Engineer: The binder covers a patch of loops and short strands on a polynucleotide kinase/phosphatase from Straboviridae, with exposed aromatic side chains set among charged ones. We start from a 64-residue helical minibinder.

Target: MNLKQPSNKLRMITHMHSSNDQALSKSKVIFLDIDGVLNSQRSCFNDDLSTYCRFGYIGTNELARFHKLLEDTNAKVVLISSWANPRDKNRESEIAEVLNIEVYDTIASTGGGRQRGYHVMDYVNEHNLEHWVVIEDSIQHYVYEMDYHFVNVNGLIGLTHYDCELAKNILE

Starting binder: MTQEEALAMARELAKKAIKLSKKHGVPLDDELIDWNTEFAAKFVGDDPEAIAEFRRLLEEAKNQ

The two are predicted to dock like this:
């Protein structure tokens, strides 16, 4: 019987083709903003501290720290950045290419203030995530339901080594 | 920051943005001008005239 469980659509095959859908809940997930995190007021407009792409500046040191964080954690990246659009997979692939990272998914970053936080919480609850962190430079996107799963990056200087250590601890 | 200082900063940042666009072969389209202007606003204390001057310089460069 192909419907051996009375389960609803949470058991249905997703775009990720089923075999690893339950693995996401056990995976480490980083919800990543880009502006103010992988670039900063210090690195923007500064050719010694950044490179430039059609989406904007990429802070050389911020990106290197993020690459190390991914190496240390094997976390999956979910974009919550205005660089991206969840309905545009070509743009997602281009962002992944310019940052030299894998992007697992993109969620909506639209809406004022706390709406971005609710988008994150919807995703967390939908996928029953156990090990996740939001890396973001704007506290206005924080919502109570995130509890301590939020690394507030200082957008003046961008992602630091200390921010990465906090994220690693939260992902444990 | 005085307005004169903000205008001077806006002009310096615009020069850097244009130089980076040319160096990396990344044309200044409308989206990228908007993006650069948002960041520049932070450097000039949200001074409206400085923001407008920054944008004007990038728009001028786009048409060259």
């Amino acid at each position: 019987m192909n419907l051996k469980q009375p389960s609803n659509k949470l058991r249905m095959i997703t775009h990720m083709h089923s075999s690893n859908d339950q693995a996401l809940s056990k995976s480490k997930v980083i919800f990543l903003d880009i502006d103010g995190v992988l670039n900063s007021q210090r690195s923007c407009f500064n050719d010694d501290l950044s490179t430039y792409c059609r989406f904007g500046y990429i802070g050389t040191n911020e990106l290197a720290r993020f690459h190390k964080l991914l190496e240390d954690t094997n976390a999956k990246v979910v974009l919550i950045s205005s660089w991206a659009n969840p309905r545009d997979k070509n743009r997602e692939s281009e962002i992944a290419e310019v940052l030299n990272i894998e992007v697992y998914d993109t969620i909506a970053s639209t809406g004022g203030g706390r709406q971005r936080g609710y988008h994150v919480m919807d995703y967390v609850n939908e996928h029953n995530l156990e090990h996740w962190v939001v890396i973001e430079d704007s506290i206005q996107h924080y919502v109570y339901e995130m509890d301590y799963h939020f690394v507030n990056v200082n957008g003046l200087i961008g992602l630091t080594h200390y921010d990465c250590e906090l994220a690693k601890n939260i992902l444990e | 920051m005085t307005q004169e200082e903000a205008l001077a900063m806006a002009r310096e940042l615009a020069k850097k943005a244009i130089k980076l666009s040319k160096k990396h072969g990344v044309p200044l389209d409308d989206e990228l001008i908007d993006w650069n202007t948002e960041f520049a606003a932070k450097f000039v204390g949200d001074d409206p005239e400085a923001i407008a001057e920054f944008r004007r310089l990038l728009e001028e460069a786009k048409n060259q």

Analyst: Every structure here is computed, and each verdict on binding comes from a prediction of the interface, not a measurement. Each design is compared with the template, the best one so far.

Engineer: What happens with Leu32 to Pro, in the binder's second helix?

Analyst: Predicted binding is much weaker. Leu32 rests against the target's Tyr52 and Arg54, whereas the proline design cannot be placed reliably. Proline probably disturbs the helix as well as removing that packing.

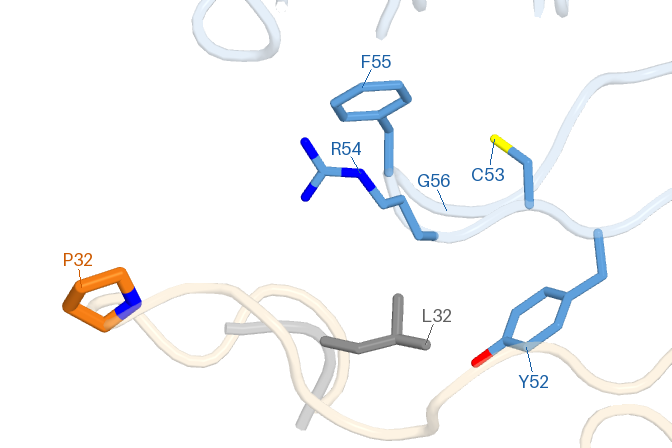
Leu32 to Pro near target Tyr52 and Arg54, with the old side chain gray, the new one orange and target residues blue. The close-ups each come from a single predicted structure, whose polar contacts are dashed; a bond that most other predictions lack is treated as absent in the text.

Engineer: And Leu13 to Val with Ala17 to Lys, in the first helix?

Analyst: That design is expected to be a far weaker binder, and its position is uncertain. Both original residues lie against the target's Phe45. Valine may fall short of the ring, or lysine may crowd it with a long, charged chain.

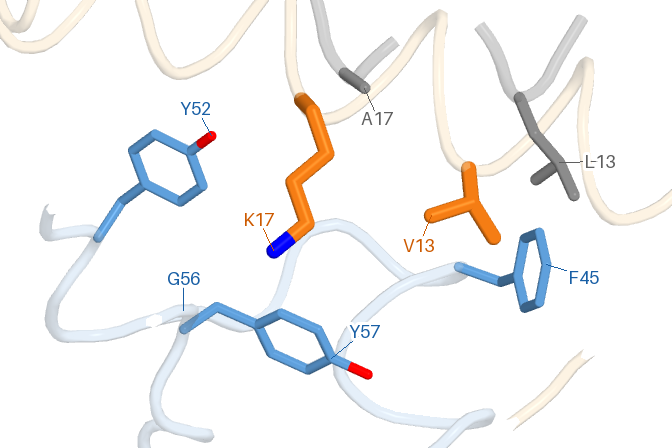
Leu13 to Val and Ala17 to Lys, with target Phe45, Tyr52 and Tyr57.

Engineer: How about Leu32 to Tyr and Phe43 to Leu, both in the second helix?

Analyst: The pair is predicted to weaken binding greatly, leaving no dependable binding mode. Tyrosine may fit poorly where leucine meets the target's Tyr52 and Arg54. Meanwhile, position 43 gives up a ring that touches the target's Gln41 and Phe45, so either could be responsible.

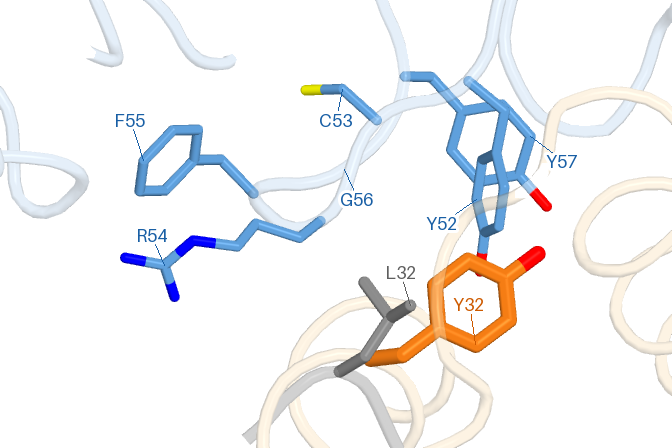
Leu32 to Tyr, with target Tyr52, Arg54 and Phe55.

Engineer: What does Ser21 to Met do in the first helix?

Analyst: Predicted binding is sharply reduced. Serine only grazes the target's Tyr52, yet with methionine the placement becomes unreliable. So faint a contact explains little, though there may be no room for a larger side chain.

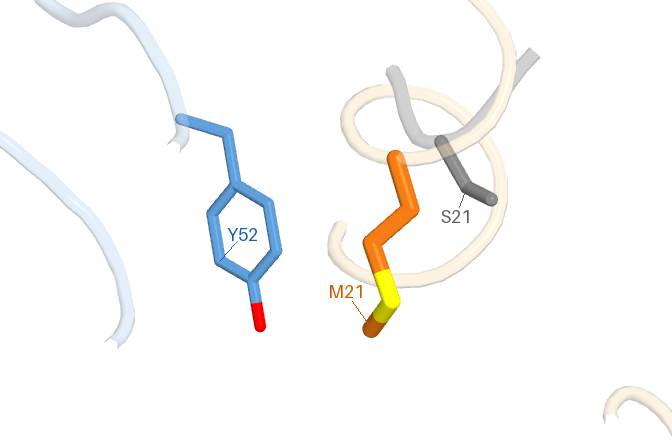
Ser21 to Met beside target Tyr52.

Engineer: And Trp35 to Val, in the second helix?

Analyst: Predicted binding is weaker. The tryptophan hydrogen-bonds to the target's Asp35 and Phe55 backbone, and lies against its Asp35, Gly56 and Tyr57. The valine design has no trustworthy placement, plausibly because valine has neither the reach nor a side-chain hydrogen-bond donor.

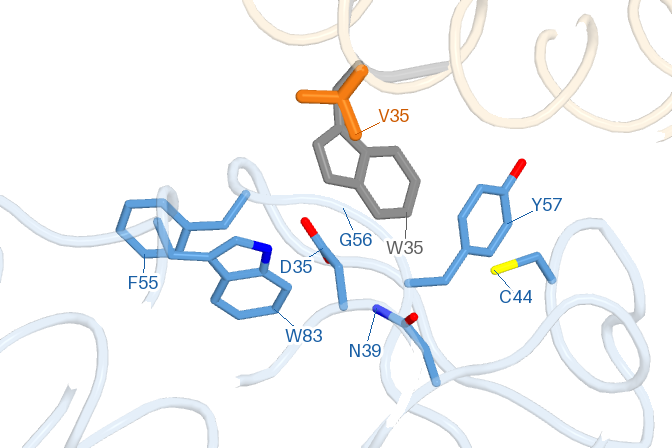
Trp35 to Val, with target Asp35, Phe55, Gly56 and Tyr57.

Engineer: What about Phe39 to Met, one turn along?

Analyst: This is expected to be a much stronger binder, and it becomes the template. Methionine keeps phenylalanine's contacts with the target's Cys44 and Phe45 but leaves its Asp35. Binder Ala40 now meets target Phe45, and binder Lys42 meets target Gln41, although Trp35 loses its bond to the target's backbone. A flexible hydrophobic chain may let the helix settle better than a rigid ring does.

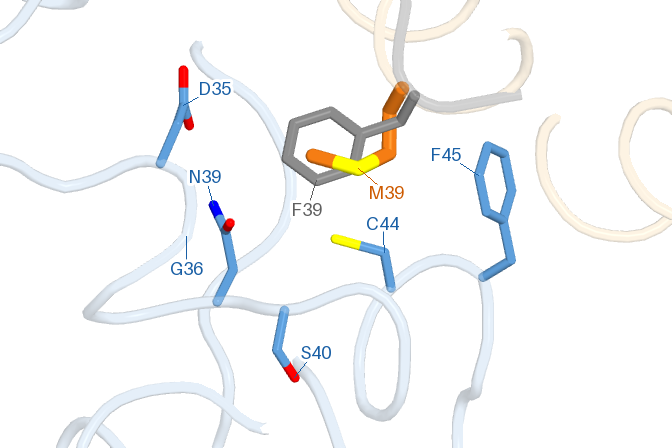
Phe39 to Met, with target Asp35, Cys44 and Phe45.

Engineer: On that template, how does Ser21 to Leu with Trp35 to Val fare?

Analyst: Predicted binding is far weaker, with no convincing arrangement of the complex. The design again enlarges the serine beside target Tyr52 and removes the ring that bonds to target Asp35. Both echo earlier losses, but their shares cannot be separated.

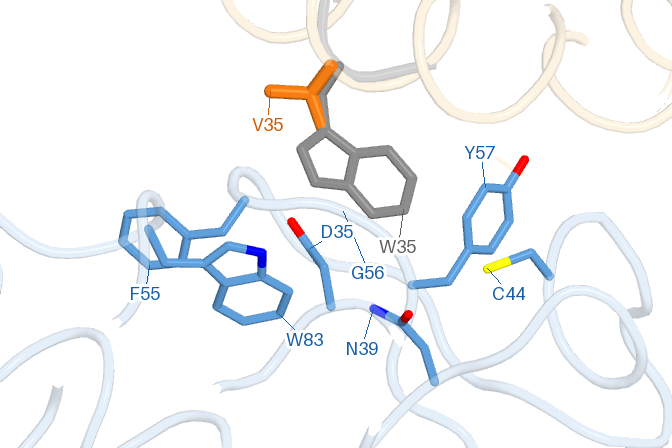
Trp35 to Val, with target Asp35, Gly56 and Tyr57.

Engineer: What about Val26 to Ile and Leu28 to Gly in the binder's loop, plus Lys42 to Arg in the second helix?

Analyst: Together they are predicted to weaken binding. Isoleucine keeps valine's contacts with the target's Tyr52, Cys53 and Arg54. Glycine loses leucine's light touch on that tyrosine and may loosen the loop. Arginine only brushes the target's Gln41 and Asp137, where lysine sits firmly against the glutamine.

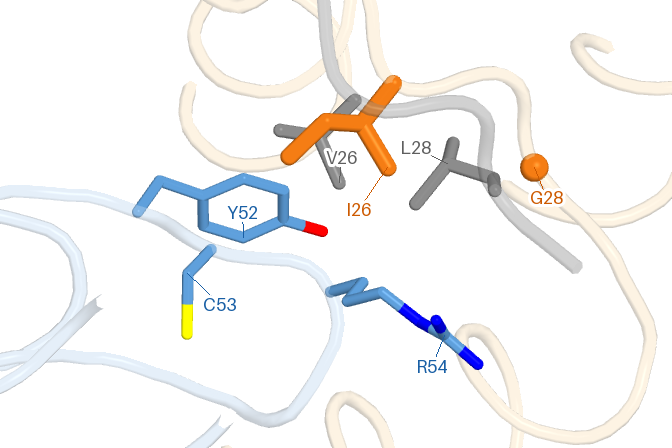
Val26 to Ile and Leu28 to Gly, with target Tyr52, Cys53 and Arg54.

Engineer: And Leu13 to Ile with Glu31 to Asp?

Analyst: Predicted binding is greatly reduced. Isoleucine still meets the target's Phe45, but in the second helix Glu31's salt bridge to target Arg91 disappears, as does Lys42's contact with target Gln41. Aspartate, one carbon shorter, probably cannot reach the arginine, though the isoleucine may matter too.

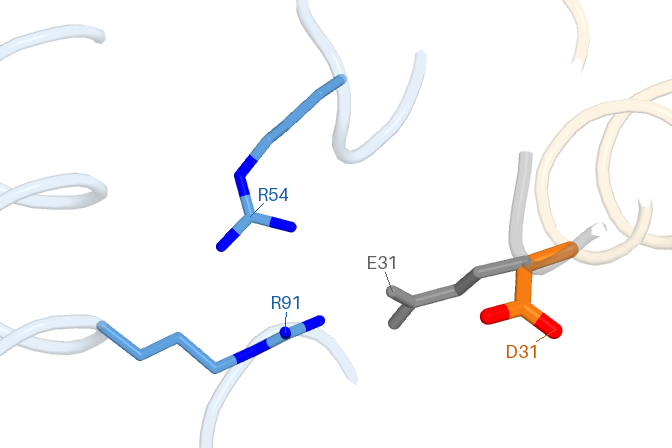
Glu31 to Asp, with target Arg54 and Arg91.

Engineer: What does Glu38 to Arg do in the second helix?

Analyst: Predicted binding is essentially unchanged, and the template stays. Neither side chain makes a lasting contact with the target, which may be why reversing the charge matters so little here.

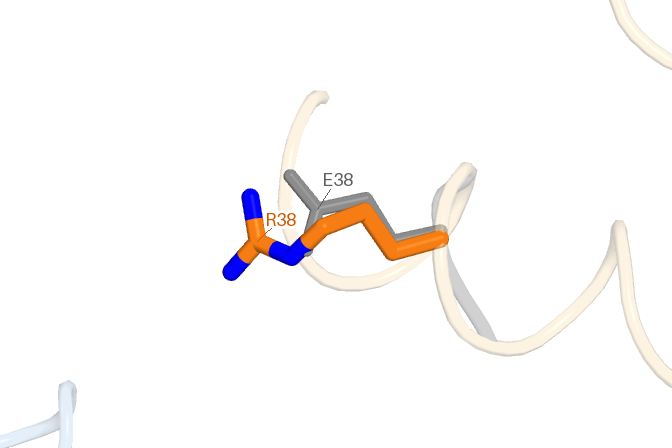
Glu38 to Arg, with no target residue close enough to be drawn.

Engineer: How about Leu13 to Ile with Lys42 to His?

Analyst: It is expected to be a much weaker binder. Position 13 remains against the target's Phe45, while histidine only skims the target Gln41 that lysine lies against. Both designs with Ile13 fare poorly, so its branching near the backbone might suit the helix badly, but it is never tested alone.

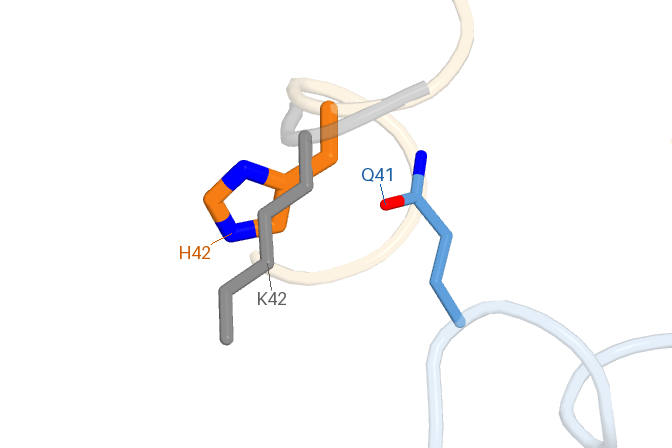
Lys42 to His beside target Gln41.

Engineer: And Leu20 to Lys in the first helix, with Trp35 to Phe?

Analyst: These are predicted to weaken binding severely, and the binder's location becomes uncertain. Leu20 nestles among the target's Phe45, Asp47, Tyr52 and Tyr57, a largely aromatic setting that may not welcome a charge. Phenylalanine keeps a ring at position 35 but cannot hydrogen-bond to the target's Asp35.

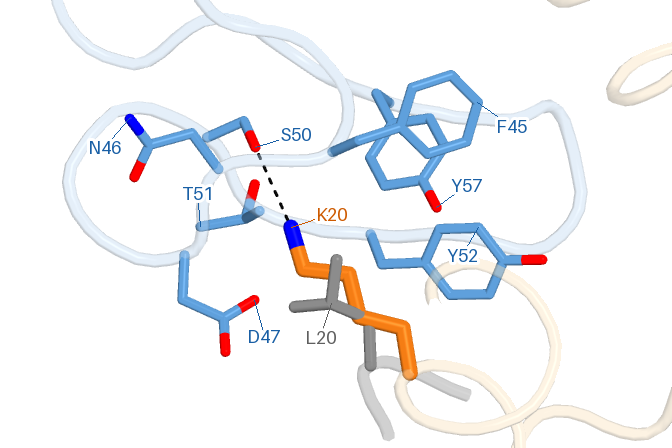
Leu20 to Lys, with target Phe45, Asp47, Tyr52 and Tyr57.

Engineer: What about Asp29 to Thr in the loop, with Trp35 to Tyr?

Analyst: Predicted binding is much stronger, and this design becomes the template. Tyrosine keeps tryptophan's packing and its bond to the target's Asp35, and adds hydrogen bonds to the target's Asn39 and Tyr57 backbone. Binder Asn36 now also rests on that target tyrosine, while Met39 loses target Cys44 and Lys42 loses target Gln41. Position 29 makes no stable contact either way, so a ring tipped with a hydroxyl is the likelier explanation, though threonine could contribute.

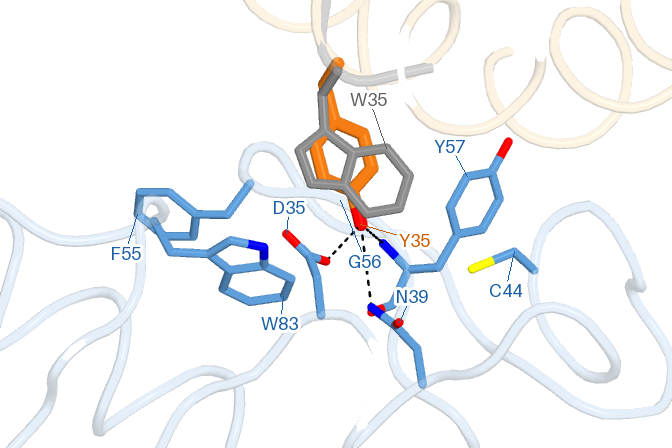
Trp35 to Tyr, with target Asp35, Asn39, Gly56 and Tyr57.

Engineer: How does it respond to Leu20 to Ala, Glu38 to Arg and, in the third helix, Phe54 to Val?

Analyst: Predicted binding is improved, so all three enter the template. Alanine touches the target's Tyr52 in place of leucine's contacts with its Phe45, Asp47 and Tyr57, and valine gives up phenylalanine's contact with target Phe45. Arg38 now forms a salt bridge to target Asp35, which binder Met39 also touches. That bridge may help, but the same substitution was neutral on an earlier template, and none of the three can take sole credit.

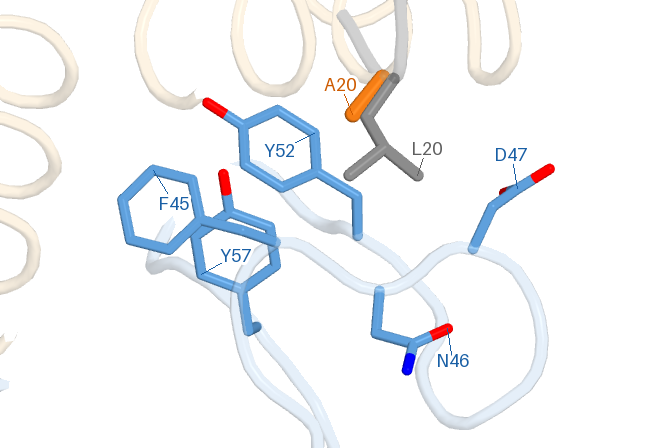
Leu20 to Ala, with target Phe45, Asp47, Tyr52 and Tyr57.

Engineer: And Ser21 to Phe with Glu31 to Asp?

Analyst: Predicted binding is far weaker. Phenylalanine makes fuller contact with the target's Tyr52 than serine does, but aspartate again lacks the salt bridge to target Arg91. The lost bridge, the added bulk or both could be the cause.

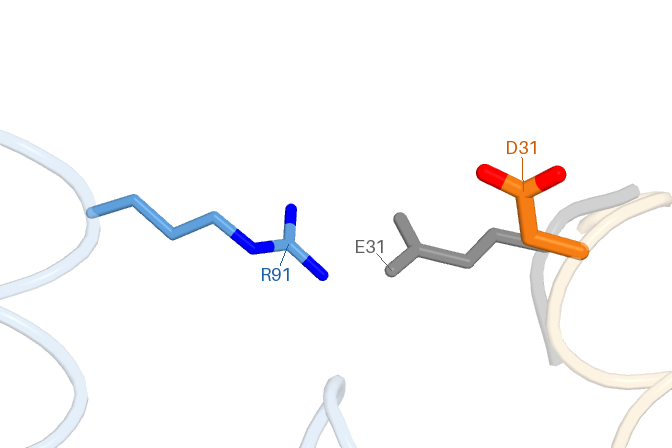
Glu31 to Asp near target Arg91.

Engineer: What about Tyr35 to Arg with Asn36 to Gln?

Analyst: That is expected to be a far weaker binder. Arginine forms a salt bridge with the target's Asp35, but trades tyrosine's other partners for the target's Phe55, Ser82 and Trp83, and comes near its like-charged Arg91. Glutamine keeps asparagine's hydrogen bond to target Tyr52 but not to target Tyr57. Binder Glu12 and Lys16 gain contacts, while Ala17 and Met39 leave target Phe45 and Leu32 leaves target Arg54. The new polar bonds apparently do not repay the disrupted packing.

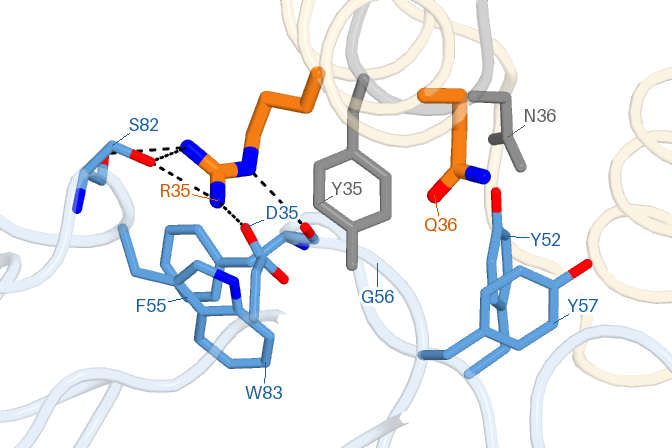
Tyr35 to Arg and Asn36 to Gln, with target Asp35, Tyr52, Tyr57, Ser82 and Trp83.

Engineer: Which design comes out best overall?

Analyst: The template carrying Leu20 to Ala, Asp29 to Thr, Trp35 to Tyr, Glu38 to Arg, Phe39 to Met and Phe54 to Val. Its interface is modelled with confidence, and predicted binding is much stronger than at the start.

Its sequence: MTQEEALAMARELAKKAIKASKKHGVPLTDELIDYNTRMAAKFVGDDPEAIAEVRRLLEEAKNQ

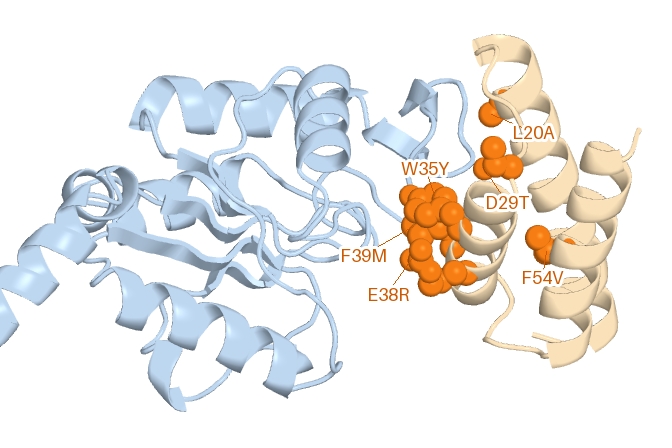
The whole final complex, with the target pale blue, the binder pale orange and side chains that differ from the start as orange spheres.

Engineer: So what does this target want from a binder?

Analyst: The predictions favor a mostly hydrophobic cradle for the target's Phe45, formed by binder Leu13, Lys16, Ala17, Met39, Ala40 and Phe43, with methionine preferred over phenylalanine at 39. Binder Ala20, His24, Val26 and Leu32 surround the target's Tyr52, and Asn36 hydrogen-bonds to its Tyr52 and Tyr57. Binder position 35 seems to need a ring that can hydrogen-bond to target Asp35, and the best design has tyrosine there. Long charged chains supply the salt bridges: binder Glu31 to target Arg91, Lys23 to target Asp47, and Arg38 to target Asp35.

The predictions argue against proline at binder position 32, bulk at 21 and valine at 35. With less certainty, because these changes come only in combination, they also discourage lysine at 17 or 20, valine or isoleucine at 13, shortening Glu31, and phenylalanine or arginine at 35.